The target is 2-oxoglutarate ferredoxin oxidoreductase subunit delta.

Target sequence: MKFTVHVLADRCKECGICVSVCPKGVLSMSDNMNRYGYRCPIVVKPSECIGCKNCEYHCPDFAIFVQKVD

Starting nanobody binder, numbered sequentially along the chain: DVQLVESGGGLVQPGGSLRLSCAASGFSSSHSLLGWFRQAPGKEREFIGAILLSNGKLFYAVSVKGRFTISRDNSKNTLYLQMNSLRPEDTAVYYCAAMVLDRYRGPERERYWGQGTLVTVSS

Predicted complex (target, then binder):
């Protein structure tokens, strides 16, 4: 069973919560900025995602979500 | 049930300081973040900062980093927001919030809000 993490960059305001709450180190803060000047997370270990949705649920700006892949 | 009650709002001059309190009760081990949001008239609610209850880690919005400090008194179940170097643009209703992960009931996202406390920064 596989999962894909999607980042909606233009909603992200660089709080860093999603990186901290991921139990598998799937995410890291990027040096690339969105058009509002915020650093966004990127997926660095996509195969390690277990689908827990901690990142999705804790994002205060609703900028990240998890999709189950068939 | 989760109950969140904010206090400490009021009128303060620019450059001043104010400490907000949130009396928080009804939490279970499933609650993950306890924090602060604010909403100015005509604007969307803005994240200010939070504490992750599992490990005590603090998070702040870029807009307030260095000026606002979150702390918690576990013996009183109280969350504090210390606001320093206040500016007129900090005028807003400040809300205490709990962001809950409830995997037992499915993927429902539950955010609990207090009634808010008004902070006005003006001469």
């Amino acid at each position: 069973m596989k999962f894909t993490v999607h980042v909606l960059a233009d909603r992200c305001k660089e709080c860093g919560i999603c990186v901290s709450v991921c139990p598998k180190g799937v995410l890291s803060m990027s040096d690339n900025m969105n058009r509002y000047g915020y650093r966004c997370p990127i997926v660095v270990k996509p195969s390690e995602c277990i689908g827990c949705k901690n990142c999705e649920y804790h994002c205060p700006d609703f900028a990240i979500f998890v999709q189950k892949v068939d | 049930d989760v109950q969140l009650v904010e206090s400490g709002g009021g009128l303060v001059q620019p450059g001043g300081s104010l400490r907000l309190s949130c009396a928080a009760s009804g939490f279970s081990s499933s609650h993950s973040l306890l924090g602060w949001f604010r909403q100015a008239p005509g604007k969307e609610r803005e994240f200010i900062g939070a504490i992750l209850l599992s490990n005590g880690k603090l998070f702040y919005a870029v807009s307030v980093k260095g000026r606002f400090t979150i702390s918690r008194d576990n013996s009183k179940n109280t969350l504090y927001l210390q606001m320093n170097s206040l500016r007129p643009e900090d005028t807003a209703v400040y809300y205490c919030a709990a962001m809950v992960l409830d995997r037992y009931r499915g993927p429902e996202r539950e955010r609990y809000w207090g009634q808010g406390t008004l902070v006005t920064v003006s001469s």

All structures and binding outcomes described here are computed, not measured.

The first mutant carries S32T, F59H and R111V. In the starting binder, which serves as the parent, S32 in CDR1 has no stable target contact and F59 in CDR2 lies against target G16, I17 and S20. R111 in CDR3 hydrogen-bonds to the backbone of target C59 and P60 and rests on target F62. Computed against the parent, the outcome is flat for binding, and the mutations are not kept. H59 stays on target I17 and forms hydrogen bonds to target S20 and the C15 backbone. V111 makes no lasting contact, and binder R109 loses its hydrogen bond to the backbone of target E56. Gains at position 59 may offset losses in CDR3, but the effects are not separated.

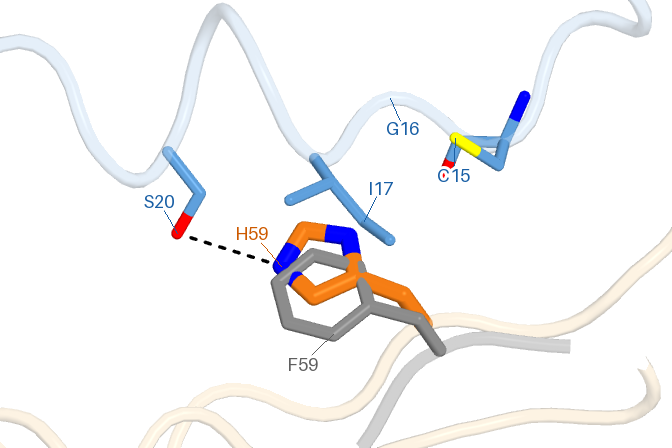
F59H beside target C15, G16, I17 and S20, with the old side chain in gray, the new one in orange and target residues in blue. These views use one predicted model apiece and draw its polar contacts as dashes; some don't hold up in repeat predictions, and the text doesn't count them.

The next mutant combines L33D, F59V and L101Y. In the parent, L33 in CDR1 contacts target I17 and H58, F59 covers target G16, I17 and S20, and L101 in CDR3 contacts target Y57. Introducing these mutations gives looser predicted binding, so the parent stands. The mutant cannot be placed on the target with confidence. A charged aspartate and a smaller valine could both weaken the hydrophobic packing around target I17, although no single mutation can be blamed.

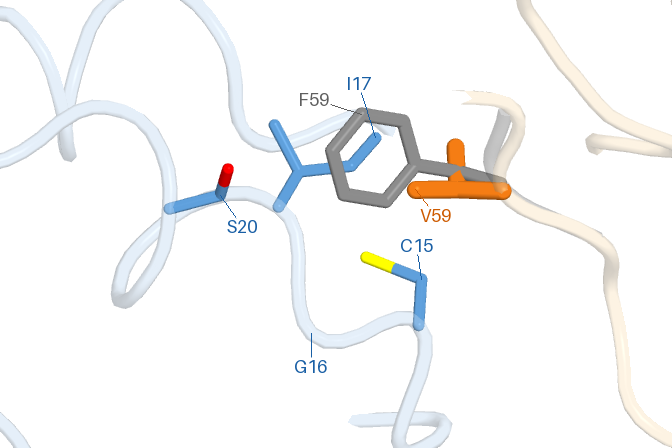
F59V near target C15, G16, I17 and S20, with the mutant superimposed on the parent's pose.

L33V alone shortens the binder side chain that meets target I17 and H58. In a word, the prediction is worse, and leucine is retained. No reliable binding geometry emerges. Valine is still hydrophobic but branches closer to the backbone, which suggests that this position needs the reach and shape of leucine as well as its nonpolar character.

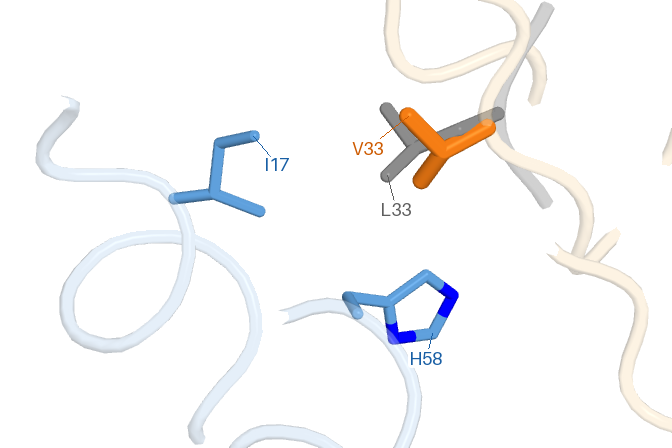
L33V with target I17 and H58.

L52E, P107M and R111M are made together. Binder L52 in CDR2 touches target V21, P107 in CDR3 touches target Y57, and R111 engages target F62 and the backbone of C59 and P60. After these mutations, the binder is expected to bind more loosely, and none is adopted. The modelled complex is too uncertain to assign contacts. Placing a charge against target V21 and removing the arginine's hydrogen bonds are both plausible costs.

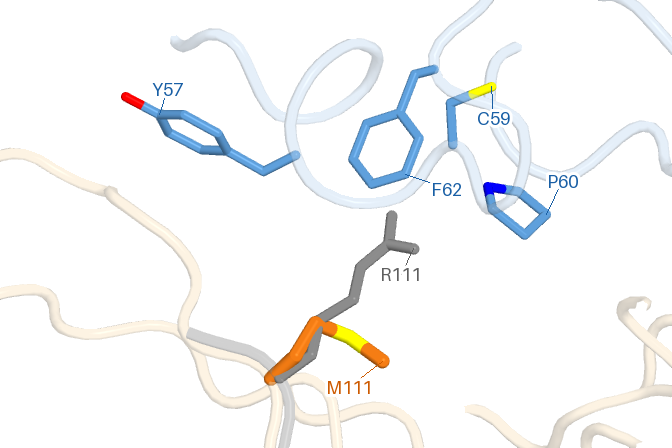
R111M near target Y57, C59, P60 and F62, with the mutant overlaid on the parent's pose.

F59Y adds a hydroxyl to the binder ring that lies over target G16, I17 and S20. With tyrosine in place, the binder is predicted to underperform the parent, which keeps F59. The mutant has no well-defined pose. Since the smaller histidine ring is accommodated in the first mutant, polarity alone is an unlikely cause, and there may simply be no room to lengthen the ring.

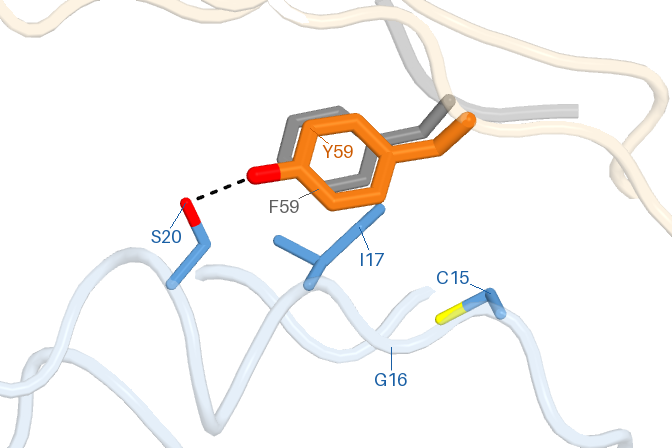
F59Y with target C15, G16, I17 and S20.

P107G removes the CDR3 proline ring that rests against target Y57. Relative to the parent, the computed effect on binding is flat, and the mutation is set aside. G107 hydrogen-bonds to target Y57 through its backbone, and binder M99 gains contact with target H58. A more flexible loop may be exchanging the proline's packing for interactions of similar value.

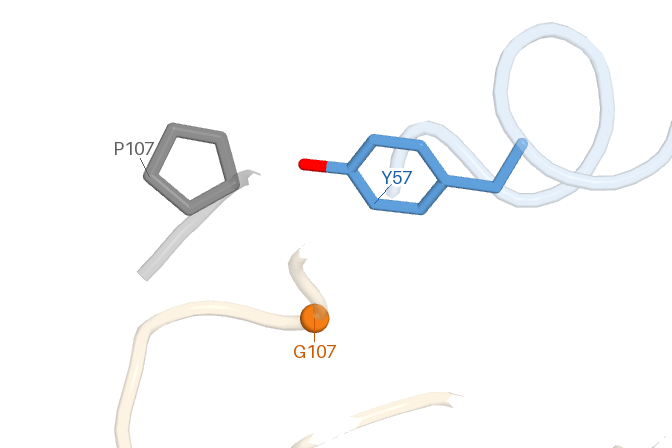
P107G and target Y57, with the parent superimposed on the mutant's pose.

P107L replaces the same proline, next to target Y57, with a larger aliphatic residue. Introducing it leaves predicted binding steady, and the parent is unchanged. L107 has no persistent target contact, and the hydrogen bond from binder R109 to the target E56 backbone disappears. Neither that bond nor the proline's packing appears to contribute much.

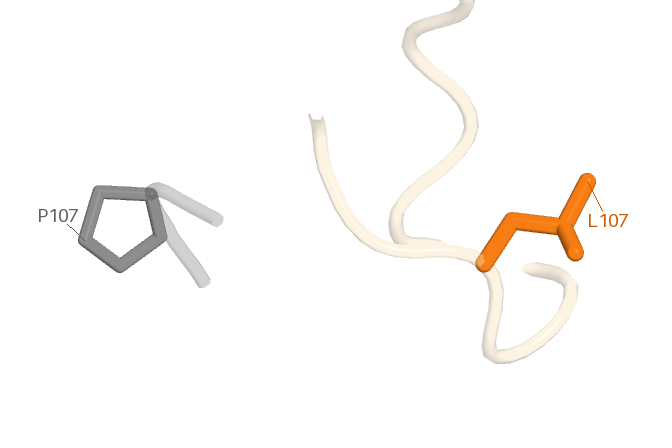
P107L, with the parent overlaid on the mutant's pose and no target residue near enough to be drawn.

L33Y puts a large aromatic residue where the binder's leucine meets target I17 and H58. The predicted result is best summed up as worse, so L33 stays. No dependable pose is obtained, but tyrosine is plausibly too bulky for the space. Together with L33V and the mutant containing L33D, this points to a site closely fitted to leucine.

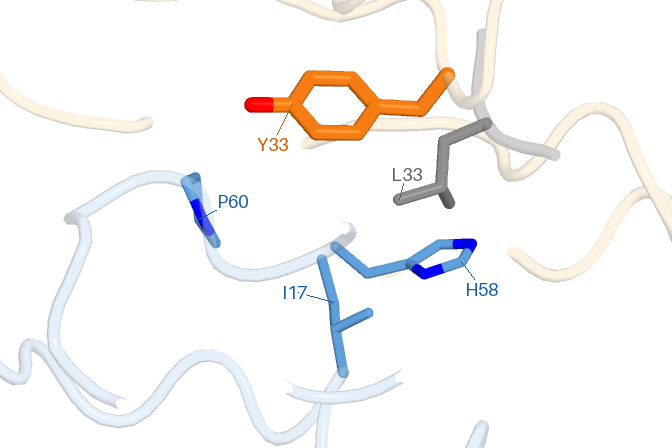
L33Y with target I17, H58 and P60.

V100G removes a CDR3 side chain that has no stable contact with the target. After this mutation, the binder is predicted to bind far more tightly, and it becomes the parent. G100 only grazes target Y57 and H58. Binder E108 now lies against target Y57, while binder L101 leaves that ring and R109 loses its bond to the target E56 backbone. The glycine's own contacts hardly explain so large a gain. Its small size and backbone freedom may let CDR3 settle into a conformation that valine obstructs.

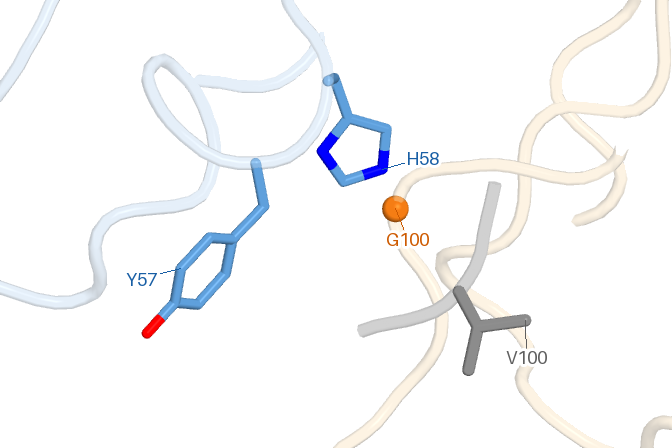
V100G with target Y57 and H58.

M99F changes the neighbouring CDR3 residue, a methionine that only brushes target P60. With phenylalanine in place, the binder outperforms the parent in predicted binding, and M99F is carried forward with V100G. F99 packs against target P60, while binder R109 loses contact with target Y57. Aromatic faces pair well with proline rings, so F99 probably extends the hydrophobic surface that binder framework residues F37 and F47 already present to target P60.

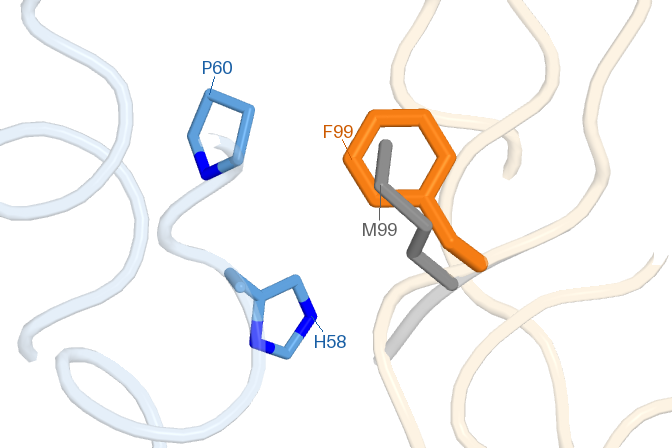
M99F with target H58 and P60.

F59M exchanges the binder ring over target G16, I17 and S20 for a flexible hydrophobic chain. Computed against the parent, the outcome is strongly negative for binding, and F59 is retained. The mutant's position on the target is unresolved. Considered with the histidine, valine and tyrosine mutants, this suggests a need for a compact, flat ring, which can lie close to the backbone at target G16.

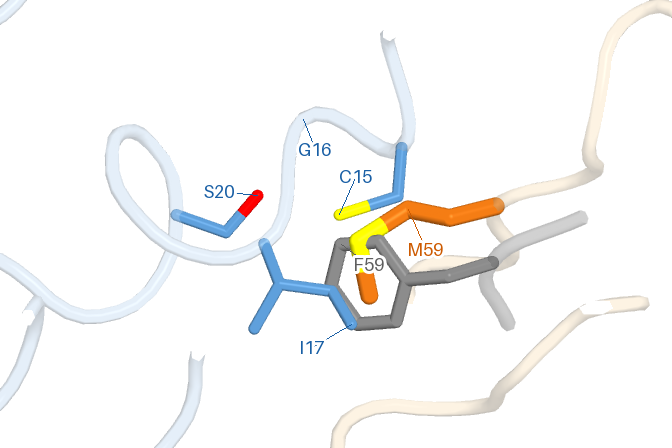
F59M with target C15, G16, I17 and S20.

H31N, R103P and R105I are introduced together. Binder H31 in CDR1 and R105 in CDR3 have no lasting target contacts, whereas R103 in the current parent touches target C52 and Y57 and hydrogen-bonds to the C52 backbone. The combination gives tighter predicted binding, and all three mutations join the parent. The backbone of N31 hydrogen-bonds to target H58, and binder R109 returns to target Y57. Neither P103 nor I105 engages the target steadily. Proline may help shape CDR3 enough to outweigh the lost arginine contacts, but this mutant alone cannot apportion the gain.

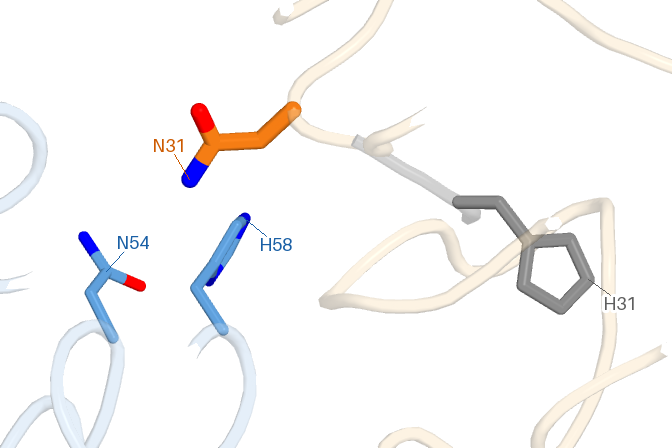
H31N near target N54 and H58, with the preceding parent superimposed on the mutant's pose.

L52V, F99L and R109Q alter binder residues that contact target V21, P60 and Y57, respectively. In brief, the prediction is far worse, and the mutant is discarded. No trustworthy arrangement of the complex is found. Each mutation makes a contacting side chain smaller, so packing may be weakened at several places at once, with the share of each unknown.

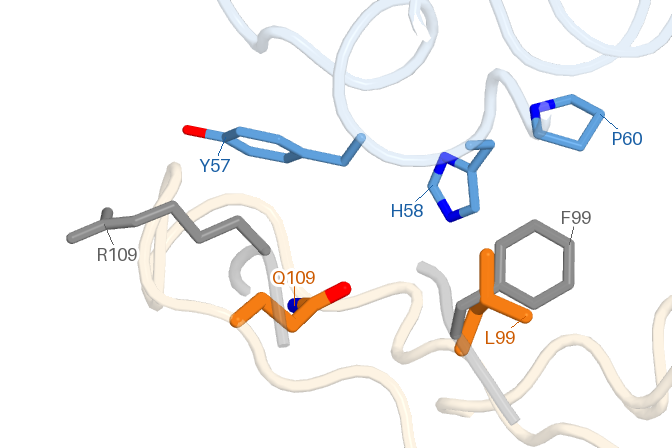
R109Q and F99L with target Y57, H58 and P60.

F99Y, G100V and L101Y change consecutive CDR3 residues. In the parent, F99 sits on target P60, G100 lightly touches target Y57 and H58, and L101 has no stable contact. After these mutations, the binder is expected to bind much more loosely, and the parent is kept. The pose is too uncertain to describe. Restoring V100 undoes an earlier large gain and could account for the loss, so little can be concluded about either tyrosine.

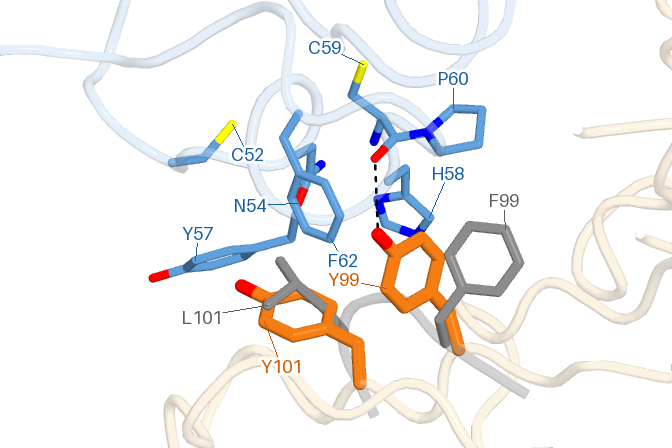
F99Y and L101Y with target C52, N54, Y57, H58, C59, P60 and F62.

K57N replaces a binder CDR2 lysine that only skims target S20. With asparagine in place, the binder is predicted to match the parent, and the mutation is not taken up. N57 is just as marginal a partner for target S20, and binder E108 loses its contact with target Y57. The lysine's length and charge seem to matter little at this edge of the interface.

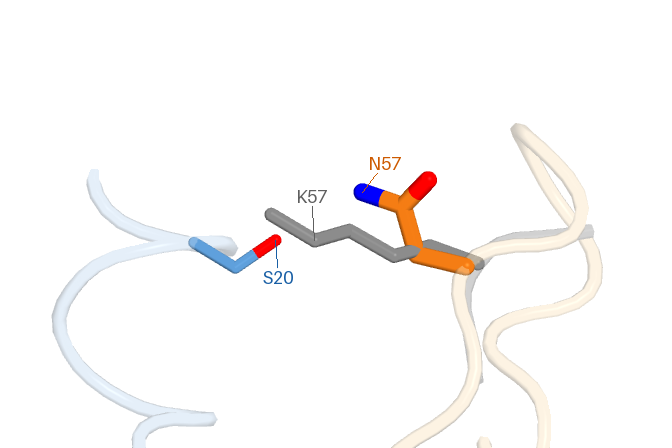
K57N with target S20.

G100V, L101P and I105R are combined in CDR3. Of the parent residues, only G100 approaches the target, making slight contact with Y57 and H58. The computed outcome is strongly negative for binding, and the parent stands. P101 contacts target H58, while V100 and R105 have no steady partners. Binder P107 replaces E108 and R109 against target Y57, and binder R111 trades its hydrogen bond to the target P60 backbone for one to the Y57 backbone. These shifts suggest a less favorable seating of the loop, for which the new contacts do not compensate.

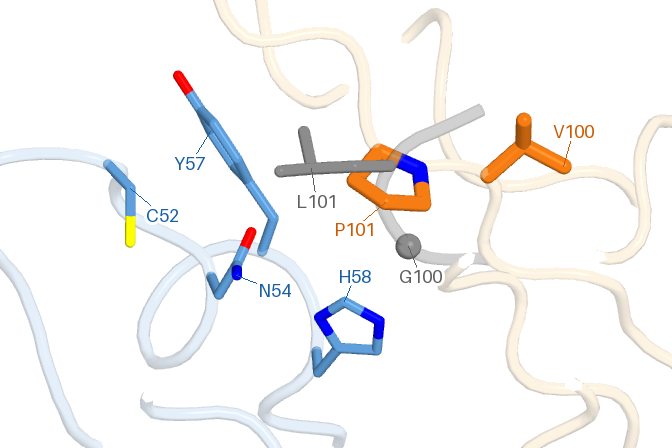
L101P and G100V with target C52, N54, Y57 and H58.

G100V alone restores the starting valine where the binder's glycine grazes target Y57 and H58. Introducing it gives far looser predicted binding, so G100 is retained. V100 makes no stable contact, and binder E108 leaves target Y57. Binder R111 loses both its packing and its hydrogen bond at target P60, bonding instead to the target Y57 backbone. Valine is thus sufficient for much of the rearrangement in the preceding mutant, supporting the inference that position 100 governs how the rest of CDR3 meets the target.

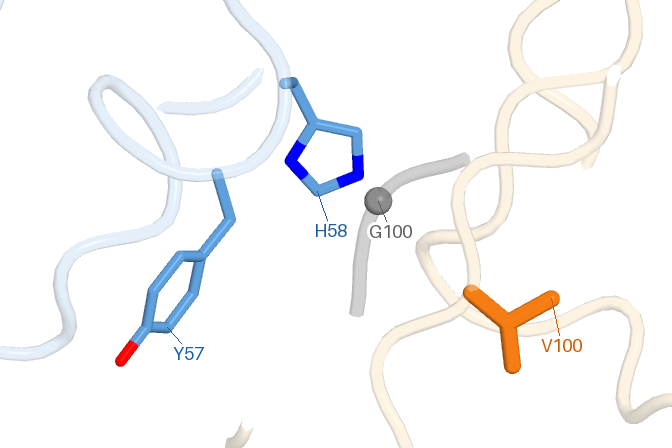
G100V with target Y57 and H58.

N31H restores the starting histidine at the CDR1 position whose backbone hydrogen-bonds to target H58. In a word, predicted binding is worse, and N31 stays. H31 keeps the backbone bond, while binder E108 loses contact with target Y57. That contact also disappears with K57N at no evident cost, so the contacts do not explain the result. The comparison does indicate that asparagine contributes to the gain seen when it is introduced with R103P and R105I.

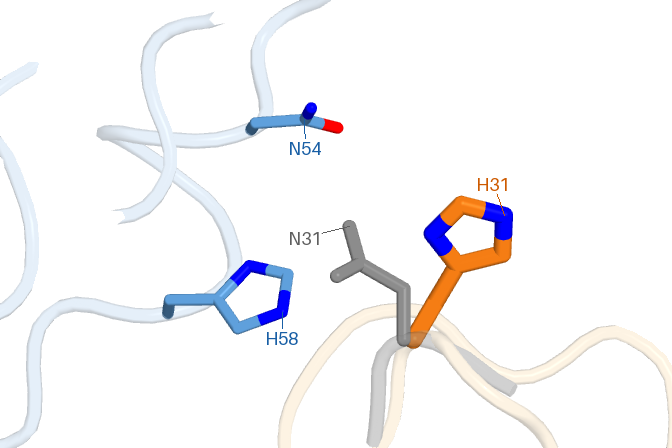
N31H with target N54 and H58.

The best design carries H31N, M99F, V100G, R103P and R105I. It is predicted to bind far better than the starting nanobody, and its interface is modelled with confidence.

Final sequence: DVQLVESGGGLVQPGGSLRLSCAASGFSSSNSLLGWFRQAPGKEREFIGAILLSNGKLFYAVSVKGRFTISRDNSKNTLYLQMNSLRPEDTAVYYCAAFGLDPYIGPERERYWGQGTLVTVSS

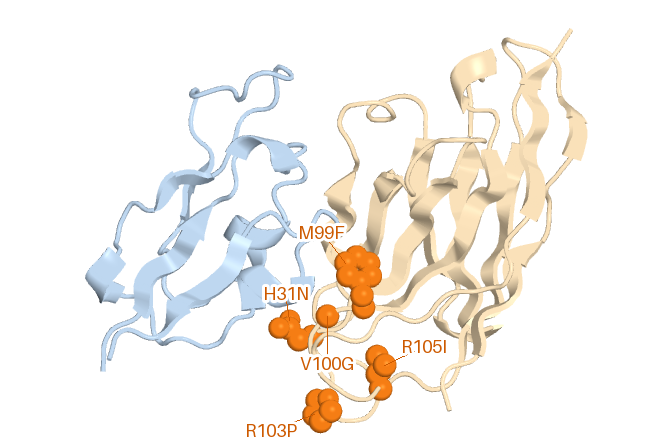
The whole final complex, with the target in pale blue, the binder in pale orange and side chains that differ from the start as orange spheres.

The predictions favor a binder that covers target I17 and P60 with closely fitted hydrophobic side chains. Around target I17, they prefer leucine at binder position 33 and a compact ring at 59, where phenylalanine is retained and histidine is tolerated in one combination. At target P60, they prefer phenylalanine to methionine at binder position 99, alongside framework F37 and F47. Binder L52 on target V21 and binder V62 on target E14 and Y38 extend this surface, although F37, F47, L52 and V62 are not tested individually.

The clearest preference in CDR3 is for glycine at 100, which appears to let binder E108 reach target Y57 and binder R111 bond to the target P60 backbone. Whether arginine is required at 111 is unresolved, since one mutant lacking it holds level. Asparagine is favored over histidine at binder position 31, whereas P103 and I105 are supported only as part of a group, and binder positions 57 and 107 tolerate the single substitutions tried. The predictions argue against valine at 100, valine or tyrosine at 33, and tyrosine or methionine at 59. Less directly, they also disfavor acidic residues at 33 or 52 and shrinking the side chains at 52, 99 and 109 together.